# Mutating a minibinder against a cyanobacterial DUF3574 protein

The target is a DUF3574 domain-containing protein from Cyanobacteriota.

Target sequence: MTLLQKSLNSLSLAGLLFLVPADTNTFFYTQSLPTPTQNSSEKILTKDELYFGLSKPGGKMVSEVEWQQFLNRVITPRFQQGLTVMDAYGQYLNSSGKMTREKTKLIILIYENSPRKNHMIEEMISSYKQTFQQESVLRVTSTVKVSF

Starting binder: SNEFLNLSLEEENKIPEDVYAFLEELKKMGKISDKELQKQLDELEKYLRKNYPELTDEEIAMIKKFVETNYKASQ

Computed backbone of the complex, before any changes:
Amino acid sequence: MTLLQKSLNSLSLAGLLFLVPADTNTFFYTQSLPTPTQNSSEKILTKDELYFGLSKPGGKMVSEVEWQQFLNRVITPRFQQGLTVMDAYGQYLNSSGKMTREKTKLIILIYENSPRKNHMIEEMISSYKQTFQQESVLRVTSTVKVSF
Amino acid sequence: SNEFLNLSLEEENKIPEDVYAFLEELKKMGKISDKELQKQLDELEKYLRKNYPELTDEEIAMIKKFVETNYKASQ
Repeated sequence: MTLLQKSLNSLSLAGLLFLVPADTNTFFYTQSLPTPTQNSSEKILTKDELYFGLSKPGGKMVSEVEWQQFLNRVITPRFQQGLTVMDAYGQYLNSSGKMTREKTKLIILIYENSPRKNHMIEEMISSYKQTFQQESVLRVTSTVKVSF
Repeated sequence: SNEFLNLSLEEENKIPEDVYAFLEELKKMGKISDKELQKQLDELEKYLRKNYPELTDEEIAMIKKFVETNYKASQ
């Protein structure tokens, strides 16, 4: 099985229903036509919670201006139907037993799971870490039922 | 363009979804030789020309570079 064949199979029912190693078939035709859905007001989606720490090396902070530029130029254009932004704190004991707090922006994303969406989120995280000298961004992924 | 990211949103929007799935599968192969990587990129190009005839040569080159860059960064 070629790598392309494996990648097309991974776009199957778990992610996508159409596909297809070059043959037109019933699955592809079905996905090309509108299919009536039952309970169209309820959907199963993916929820990400992203914890963007605001501390920088040397006791410096990601400013509100810097945060808003990243949010508006990177996150919002890729999640145009909406996202949630919250001010938060991370809190933990360091290796010396001292209480440590870090101001944090929590982003909630709710979206249809796909390889593309996952790549976009990974790129956003990687860009944030490089731009603001962060060691990590906590990403928590769950499956949720939503109603509109 | 977006100063935070390598590709603009417009460029990202031109990349077919199955290319992202292909990239995920390529990453699962782990470290491979440059020869094997080139073979996989050639197979991807052949697939794109067959299934996305509207893509230009420049767009196909951009997609191949995108896949190569992201695979190598993951290693």

All structures and binding effects here are model predictions, and experiments might show something different.

## N70M

The binder's Asn70 rests against the target's His119. What happens with a longer, nonpolar methionine there?

Prediction: The mutation is expected to hurt, so the starting design remains the incumbent. Met70 still meets His119. Elsewhere, binder Glu12 gains a backbone hydrogen bond to target Arg116, and binder Phe4 leaves target Gln69. These small changes do not clearly explain the result.

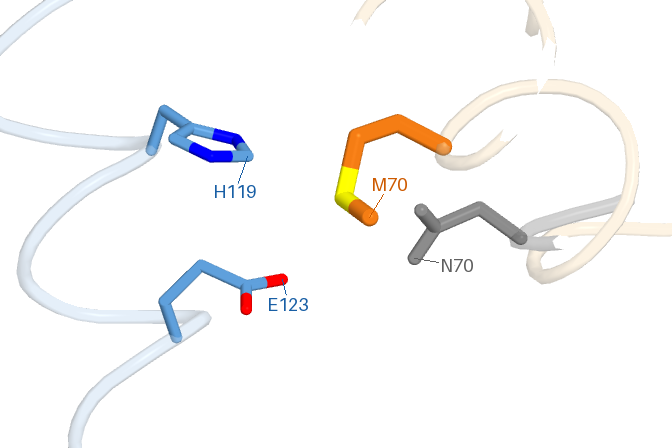
N70M near His119 and Glu123, with the old side chain in gray, the new one in orange and target residues in blue. Dashes in these pictures mark polar contacts in a single prediction; the text counts only contacts that most of the models share.

## E12L

Glu12, in the binder's first helix, forms a salt bridge with the target's Arg78. Can leucine take its place?

Prediction: This candidate is predicted to bind worse and is dropped. It has no reliable modelled position on the target. Leucine cannot pair with a charge or offer side-chain hydrogen bonds, which probably matters on this polar surface.

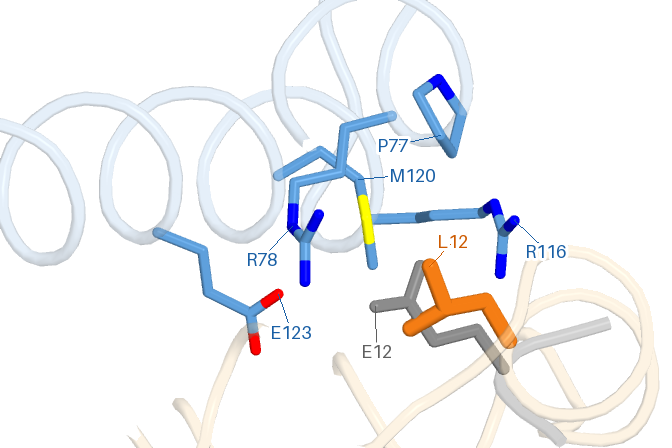
E12L with target Pro77, Arg78, Arg116, Met120 and Glu123.

## K27N

Lys27, in the binder's second helix, only grazes the target's Glu122. How does a short, neutral asparagine compare?

Prediction: The change is predicted to be tolerated, with about equal binding, and the incumbent stays. Asn27 makes no lasting target contact, suggesting that the lysine contributes little at this stage.

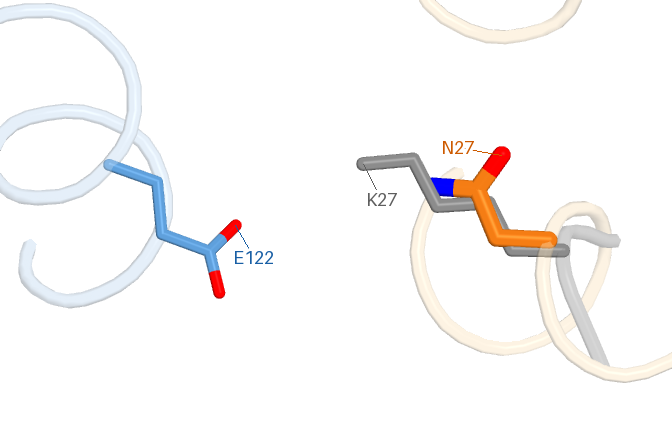
K27N beside target Glu122.

## Y20F and F22L

In the same helix, Tyr20 lies against the target's Pro115, Arg116 and His119, and Phe22 against its Leu3 and Leu4. What if the first loses its hydroxyl and the second becomes leucine?

Prediction: Together the mutations are predicted to be advantageous, giving a new incumbent. Both residues keep their partners. Target Arg116 gains a salt bridge with binder Glu17 and backbone hydrogen bonds with binder Glu12 and Ile15, while losing its bond to binder Asn13. The Glu12 bridge to target Arg78 also goes. A better fit around Arg116 may be responsible, but neither mutation can be credited alone.

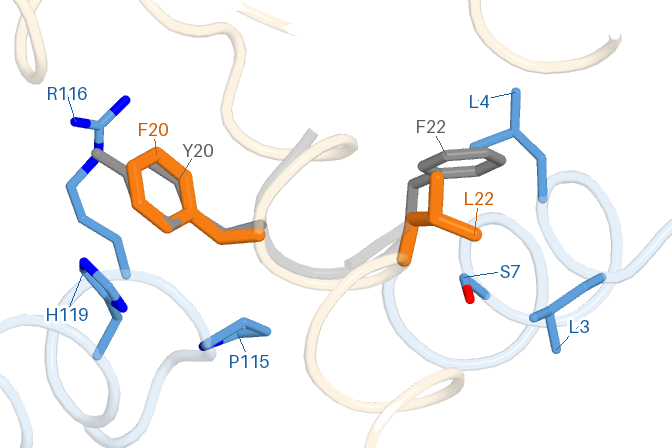
Y20F and F22L with target Leu3, Leu4, Ser7, Pro115, Arg116 and His119.

## E17W

Binder Glu17, early in the second helix, now pairs with the target's Arg116. What would tryptophan do here?

Prediction: It is predicted to be severely damaging and is not kept. The complex no longer settles into a dependable arrangement. A bulky, neutral ring cannot form the salt bridge and may crowd the arginine.

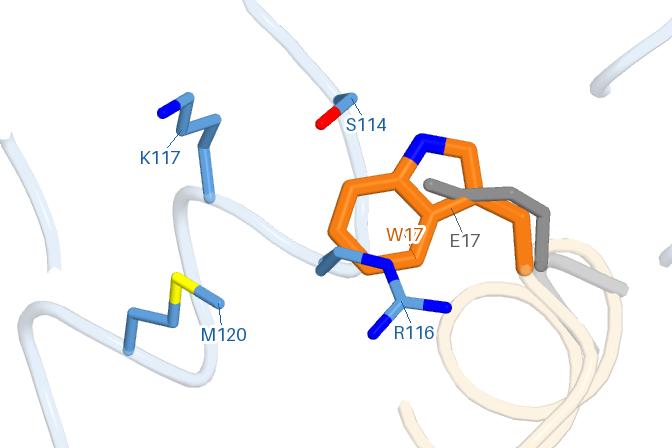
E17W overlaid on the incumbent's pose, with target Ser114, Arg116, Lys117 and Met120.

## E17D

Aspartate carries the same charge as binder Glu17 but is one carbon shorter. How does it fare opposite the target's Arg116?

Prediction: This candidate is predicted to bind better and becomes the incumbent. Asp17 preserves the salt bridge, and binder Leu9 picks up target Met120. The shorter side chain may hold the charge in place with less flexibility to give up.

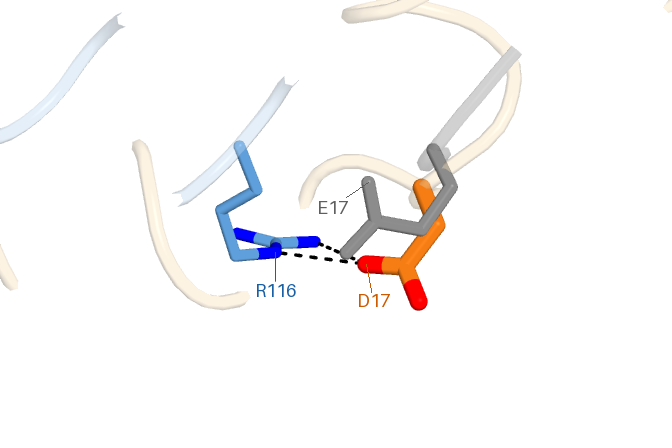
E17D opposite target Arg116.

## F20A

The ring of binder Phe20 sits against the target's Pro115, Arg116 and His119. Is alanine's methyl group enough?

Prediction: The mutation is expected to hurt greatly, and Phe20 stays. No convincing bound arrangement emerges. Removing the ring probably leaves a gap where a broad, flat surface met the target.

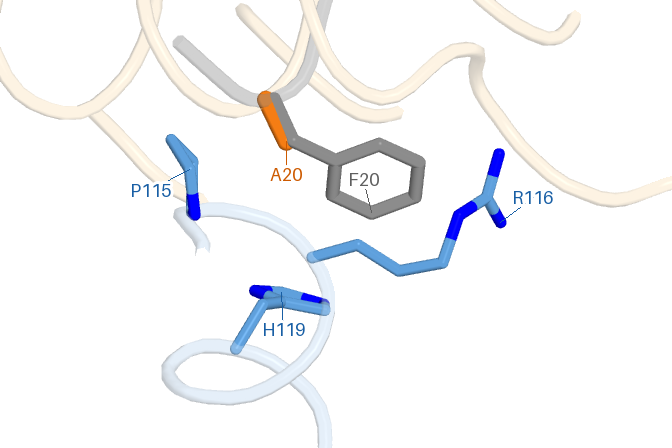
F20A overlaid on the incumbent's pose, with target Pro115, Arg116 and His119.

## N70T

Asn70, in the binder's fourth helix, by now only brushes the target's His119. Does threonine make a difference?

Prediction: Threonine is predicted to be tolerated without a clear gain, so Asn70 is retained. Thr70 touches His119 just as lightly. Binder Leu5 gains target Glu123, while binder Leu9 loses target Met120. Given the methionine result, a small polar residue seems adequate here.

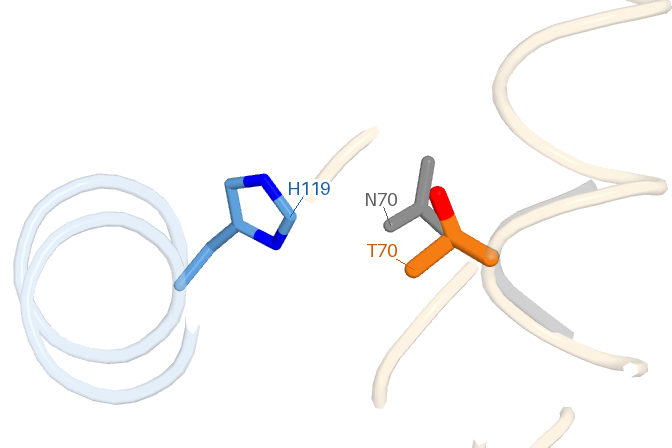
N70T beside target His119.

## E3Y

Glu3, in the binder's N-terminal loop, starts out paired with the target's Arg73 but has no persistent contact in the incumbent. What follows if it becomes tyrosine?

Prediction: The mutation is expected to help, and this candidate takes over as incumbent. Tyr3 nestles against target Phe70, Arg73, Val74 and Thr131, with a backbone hydrogen bond to Ser127. This is the patch that binder Phe4 occupies in the starting design, and covering its largely nonpolar surface with a ring is the likely benefit. Binder Leu5 also gains target Glu123, while binder Leu9 leaves target Met120.

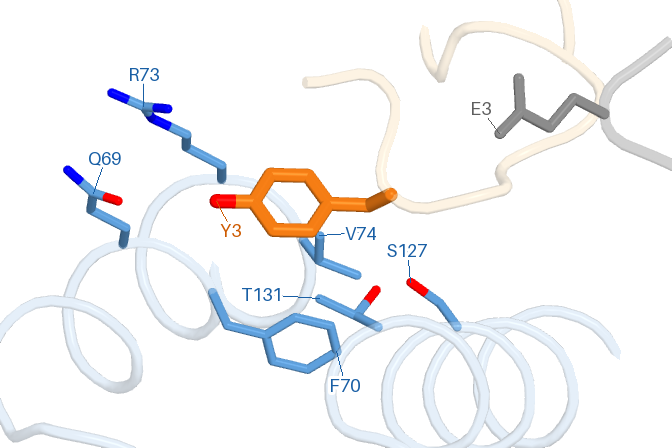
E3Y, with the old binder overlaid on the new pose, among target Gln69, Phe70, Arg73, Val74, Ser127 and Thr131.

## F4E

Next along the loop, binder Phe4 now leans on the target's Gln130 and Thr131. Would glutamate suit these polar neighbors?

Prediction: The candidate is predicted to bind far worse and is discarded. Glu4 finds no stable partner, and binder Tyr3 loses target Phe70, Arg73 and Val74. Although binder Leu9 regains target Met120, the loop seems to need Phe4 to keep the tyrosine seated.

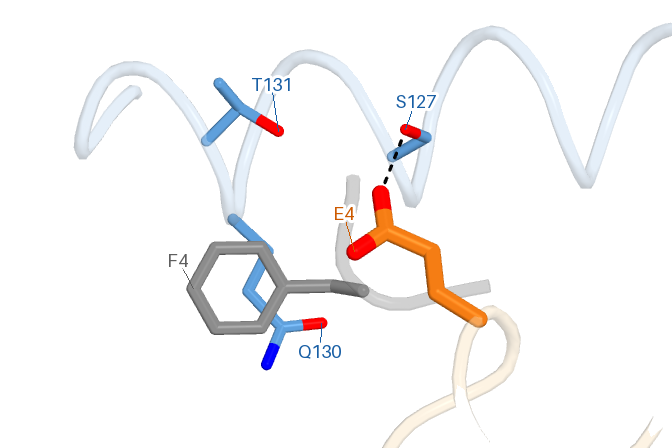
F4E near target Ser127, Gln130 and Thr131.

## F20Q

Glutamine is longer than alanine and can form hydrogen bonds. Can it replace binder Phe20 against the target's Pro115, Arg116 and His119?

Prediction: The swap is predicted to be highly damaging, leaving the incumbent in place. The binder's placement again becomes uncertain. Since tyrosine and phenylalanine both fit, this site appears to favor an aromatic ring.

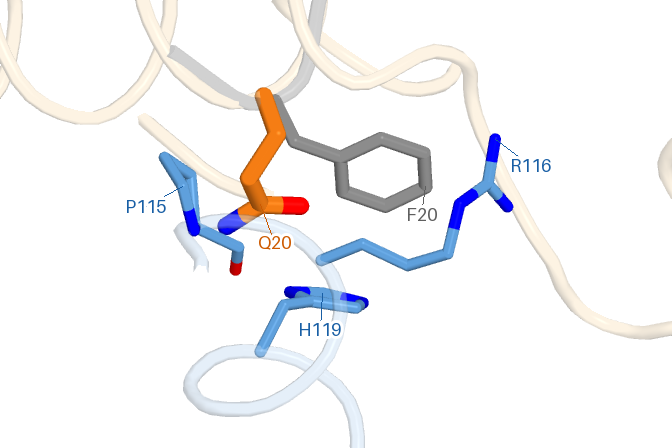
F20Q overlaid on the incumbent's pose, with target Pro115, Arg116 and His119.

## L23H

Leu23, in the binder's second helix, makes only glancing contact with the target's His119. What does histidine do in its place?

Prediction: Much worse binding is predicted, so Leu23 stays. His23 has no consistent target contact, and the binder shifts. Its N-terminal loop rearranges its hydrogen bonds, its Ala21 loses a backbone bond to target Ser7, and its Leu22 leaves target Leu3. Leu23 may support the binder's own helical packing, which a polar ring could disturb.

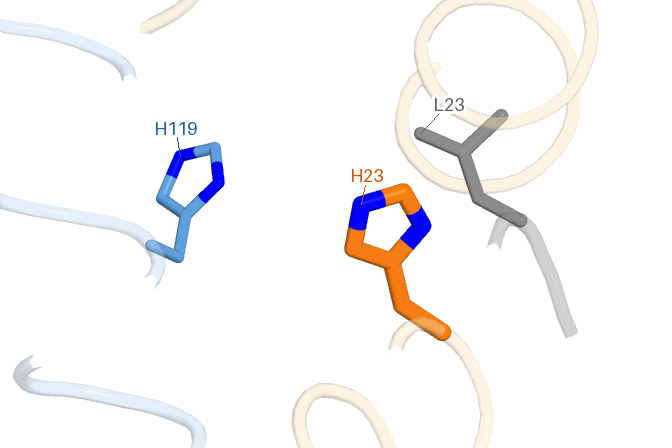
L23H beside target His119.

## F4R

Arginine offers a long side chain with a positive tip. How does it compare with binder Phe4 against the target's Gln130 and Thr131?

Prediction: Arginine is expected to hurt, though less than glutamate, and is not adopted. Arg4 reaches Gln130 but not Thr131. Its hydrocarbon stem may replace part of the ring's contact, yet neither charged residue matches phenylalanine.

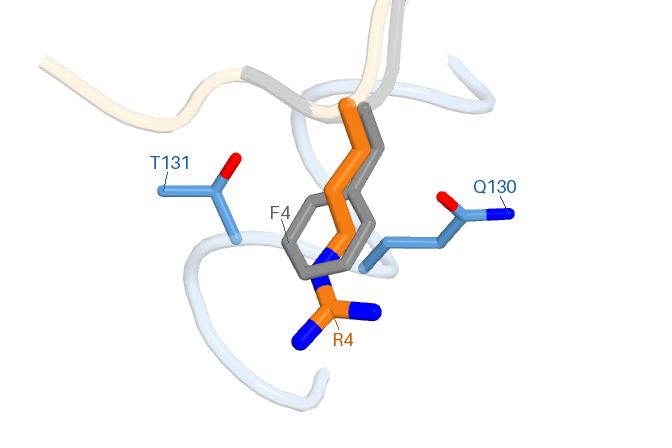
F4R with target Gln130 and Thr131.

## L5F

Leu5, in the same binder loop, touches the target's Arg78 and Glu123. What comes of enlarging it to phenylalanine?

Prediction: This candidate is predicted to bind worse, and the incumbent stands. Phe5 keeps both partners and adds target Val74 and Ser127, so the contacts do not account for the loss. Touching more of the target need not mean fitting it better.

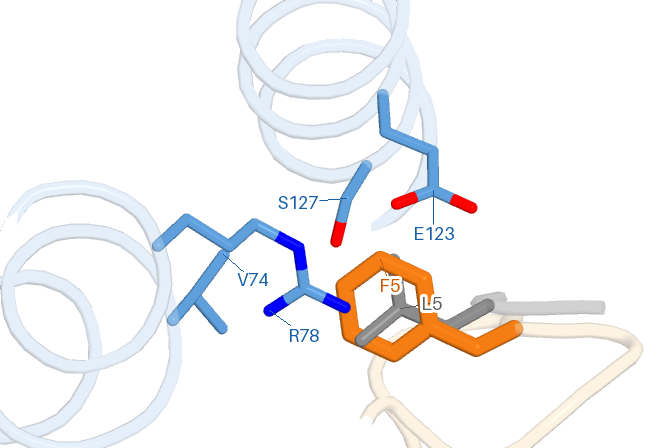
L5F among target Val74, Arg78, Glu123 and Ser127.

## Y3M and M29Y

Binder Tyr3 covers the target's Phe70, Arg73, Val74 and Thr131 and bonds to Ser127, while binder Met29, in the second helix, meets target Leu3. What if the two trade residue types?

Prediction: The pair is predicted to be very damaging and is set aside. Met3 touches target Gln69, Phe70 and Val74 but lacks the Ser127 bond, and Tyr29 has no regular partner. The binder moves, loosening its second helix from target Leu3 and Ser7. Either mutation could be responsible.

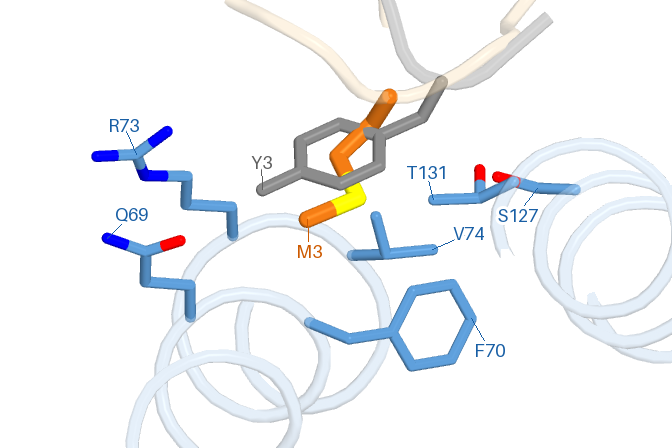
Y3M with target Gln69, Phe70, Arg73, Val74, Ser127 and Thr131.

## Y3V and N70F

Binder Tyr3 fills the patch around the target's Phe70 and Val74, while binder Asn70 skims target His119. What happens with valine at the first position and phenylalanine at the second?

Prediction: These mutations are expected to hurt badly, and neither is carried forward. Phe70 of the binder reaches target His119 and Glu123, but Val3 makes no sustained contact. The binder repositions, and its Phe4 leaves target Gln130 and Thr131 for Glu123. Losing the tyrosine is a plausible cause, though the new ring may contribute.

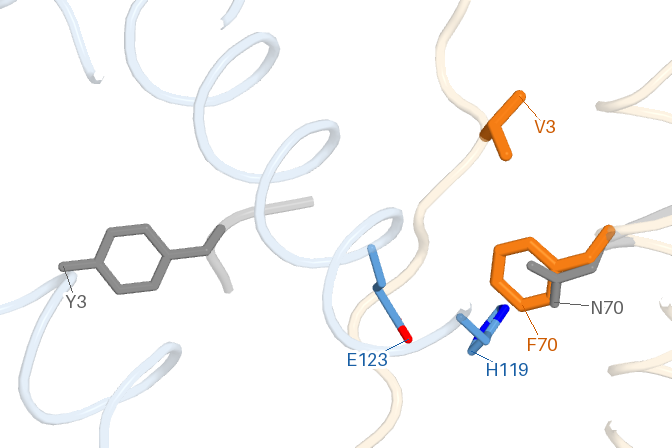
Y3V and N70F, with the old binder overlaid on the new pose, near target His119 and Glu123.

## F66T

Phe66, in the binder's fourth helix, presses against the target's His119. Can the smaller threonine serve?

Prediction: Binding is predicted to be far worse, so Phe66 remains. Thr66 hardly reaches His119. Binder Tyr3 loses its bond to target Ser127, and binder Leu22 loses target Leu3. New polar contacts, including binder Glu12 with target Arg78, apparently cannot compensate. The ring may both cover the histidine and brace the binder's helices.

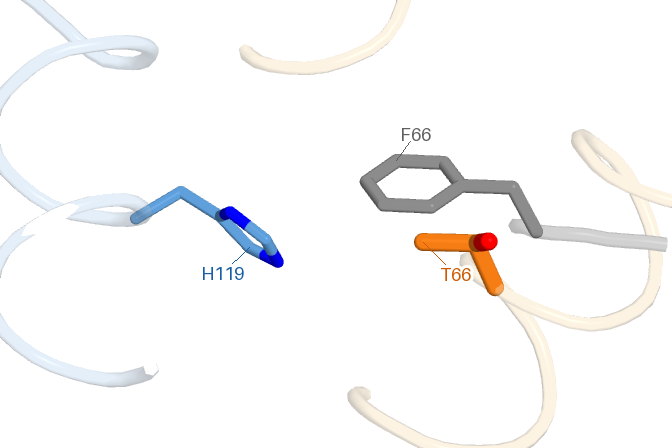
F66T beside target His119.

## E25D and L26S

In the binder's second helix, Glu25 lies along the target's Leu3 and Ser7, and Leu26 also meets Leu3. How do the shorter aspartate and serine fare?

Prediction: The combination is predicted to be strongly damaging and is rejected. The binder slides into a different position, with Ser26 against target Phe18 and Asp25 grazing target Phe18 and Val20. Both mutations reduce nonpolar cover for Leu3 and favor a helix less, so their shares of the loss cannot be separated.

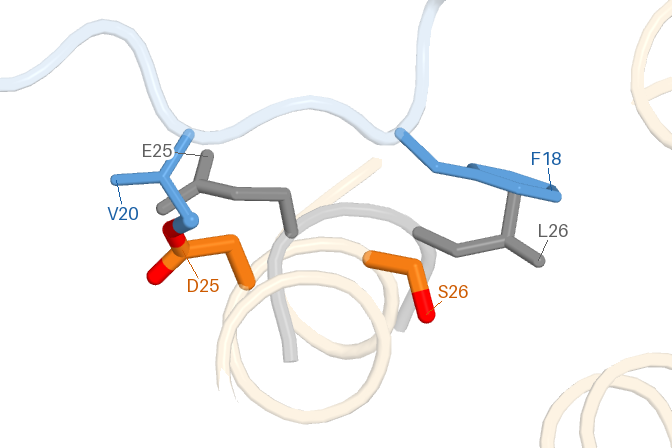
E25D and L26S, with the old binder overlaid on the new pose, near target Phe18 and Val20.

## The final design

The best design carries E3Y, E17D, Y20F and F22L. It is predicted to bind far better than the starting binder, with a confidently modelled interface.

Final sequence: SNYFLNLSLEEENKIPDDVFALLEELKKMGKISDKELQKQLDELEKYLRKNYPELTDEEIAMIKKFVETNYKASQ

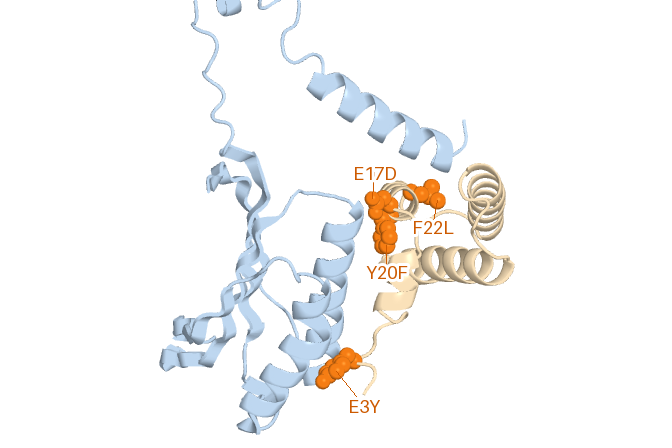
The final complex, with the target in pale blue, the binder in pale orange and side chains that differ from the start as orange spheres.

## What this target wants from a binder

Around the target's Pro115, Arg116 and His119, the predictions favor an aromatic ring at binder position 20, phenylalanine at 66 and an acid at 17, preferably aspartate. Glutamate is preferred to leucine at 12, where it hydrogen-bonds to target Arg116 and His119 in the final design.

In the binder's N-terminal loop, they favor Tyr3 on the patch around target Phe70 and Val74, Phe4 against target Gln130 and Thr131, and Leu5 beside target Arg78 and Glu123.

The target's Leu3 and Leu4 appear to want nonpolar cover, supplied by binder Leu22, Leu26, Met29, Tyr47 and the stem of Glu25, though these positions are never mutated singly. Binder Leu23 is worth keeping despite its slight target contact, while positions 27 and 70 tolerate asparagine and threonine, respectively.

The predictions weigh against charge at binder position 4, replacing the rings at 20 or 66 with small or polar residues, histidine at 23, and added bulk at 5, 17 or 70.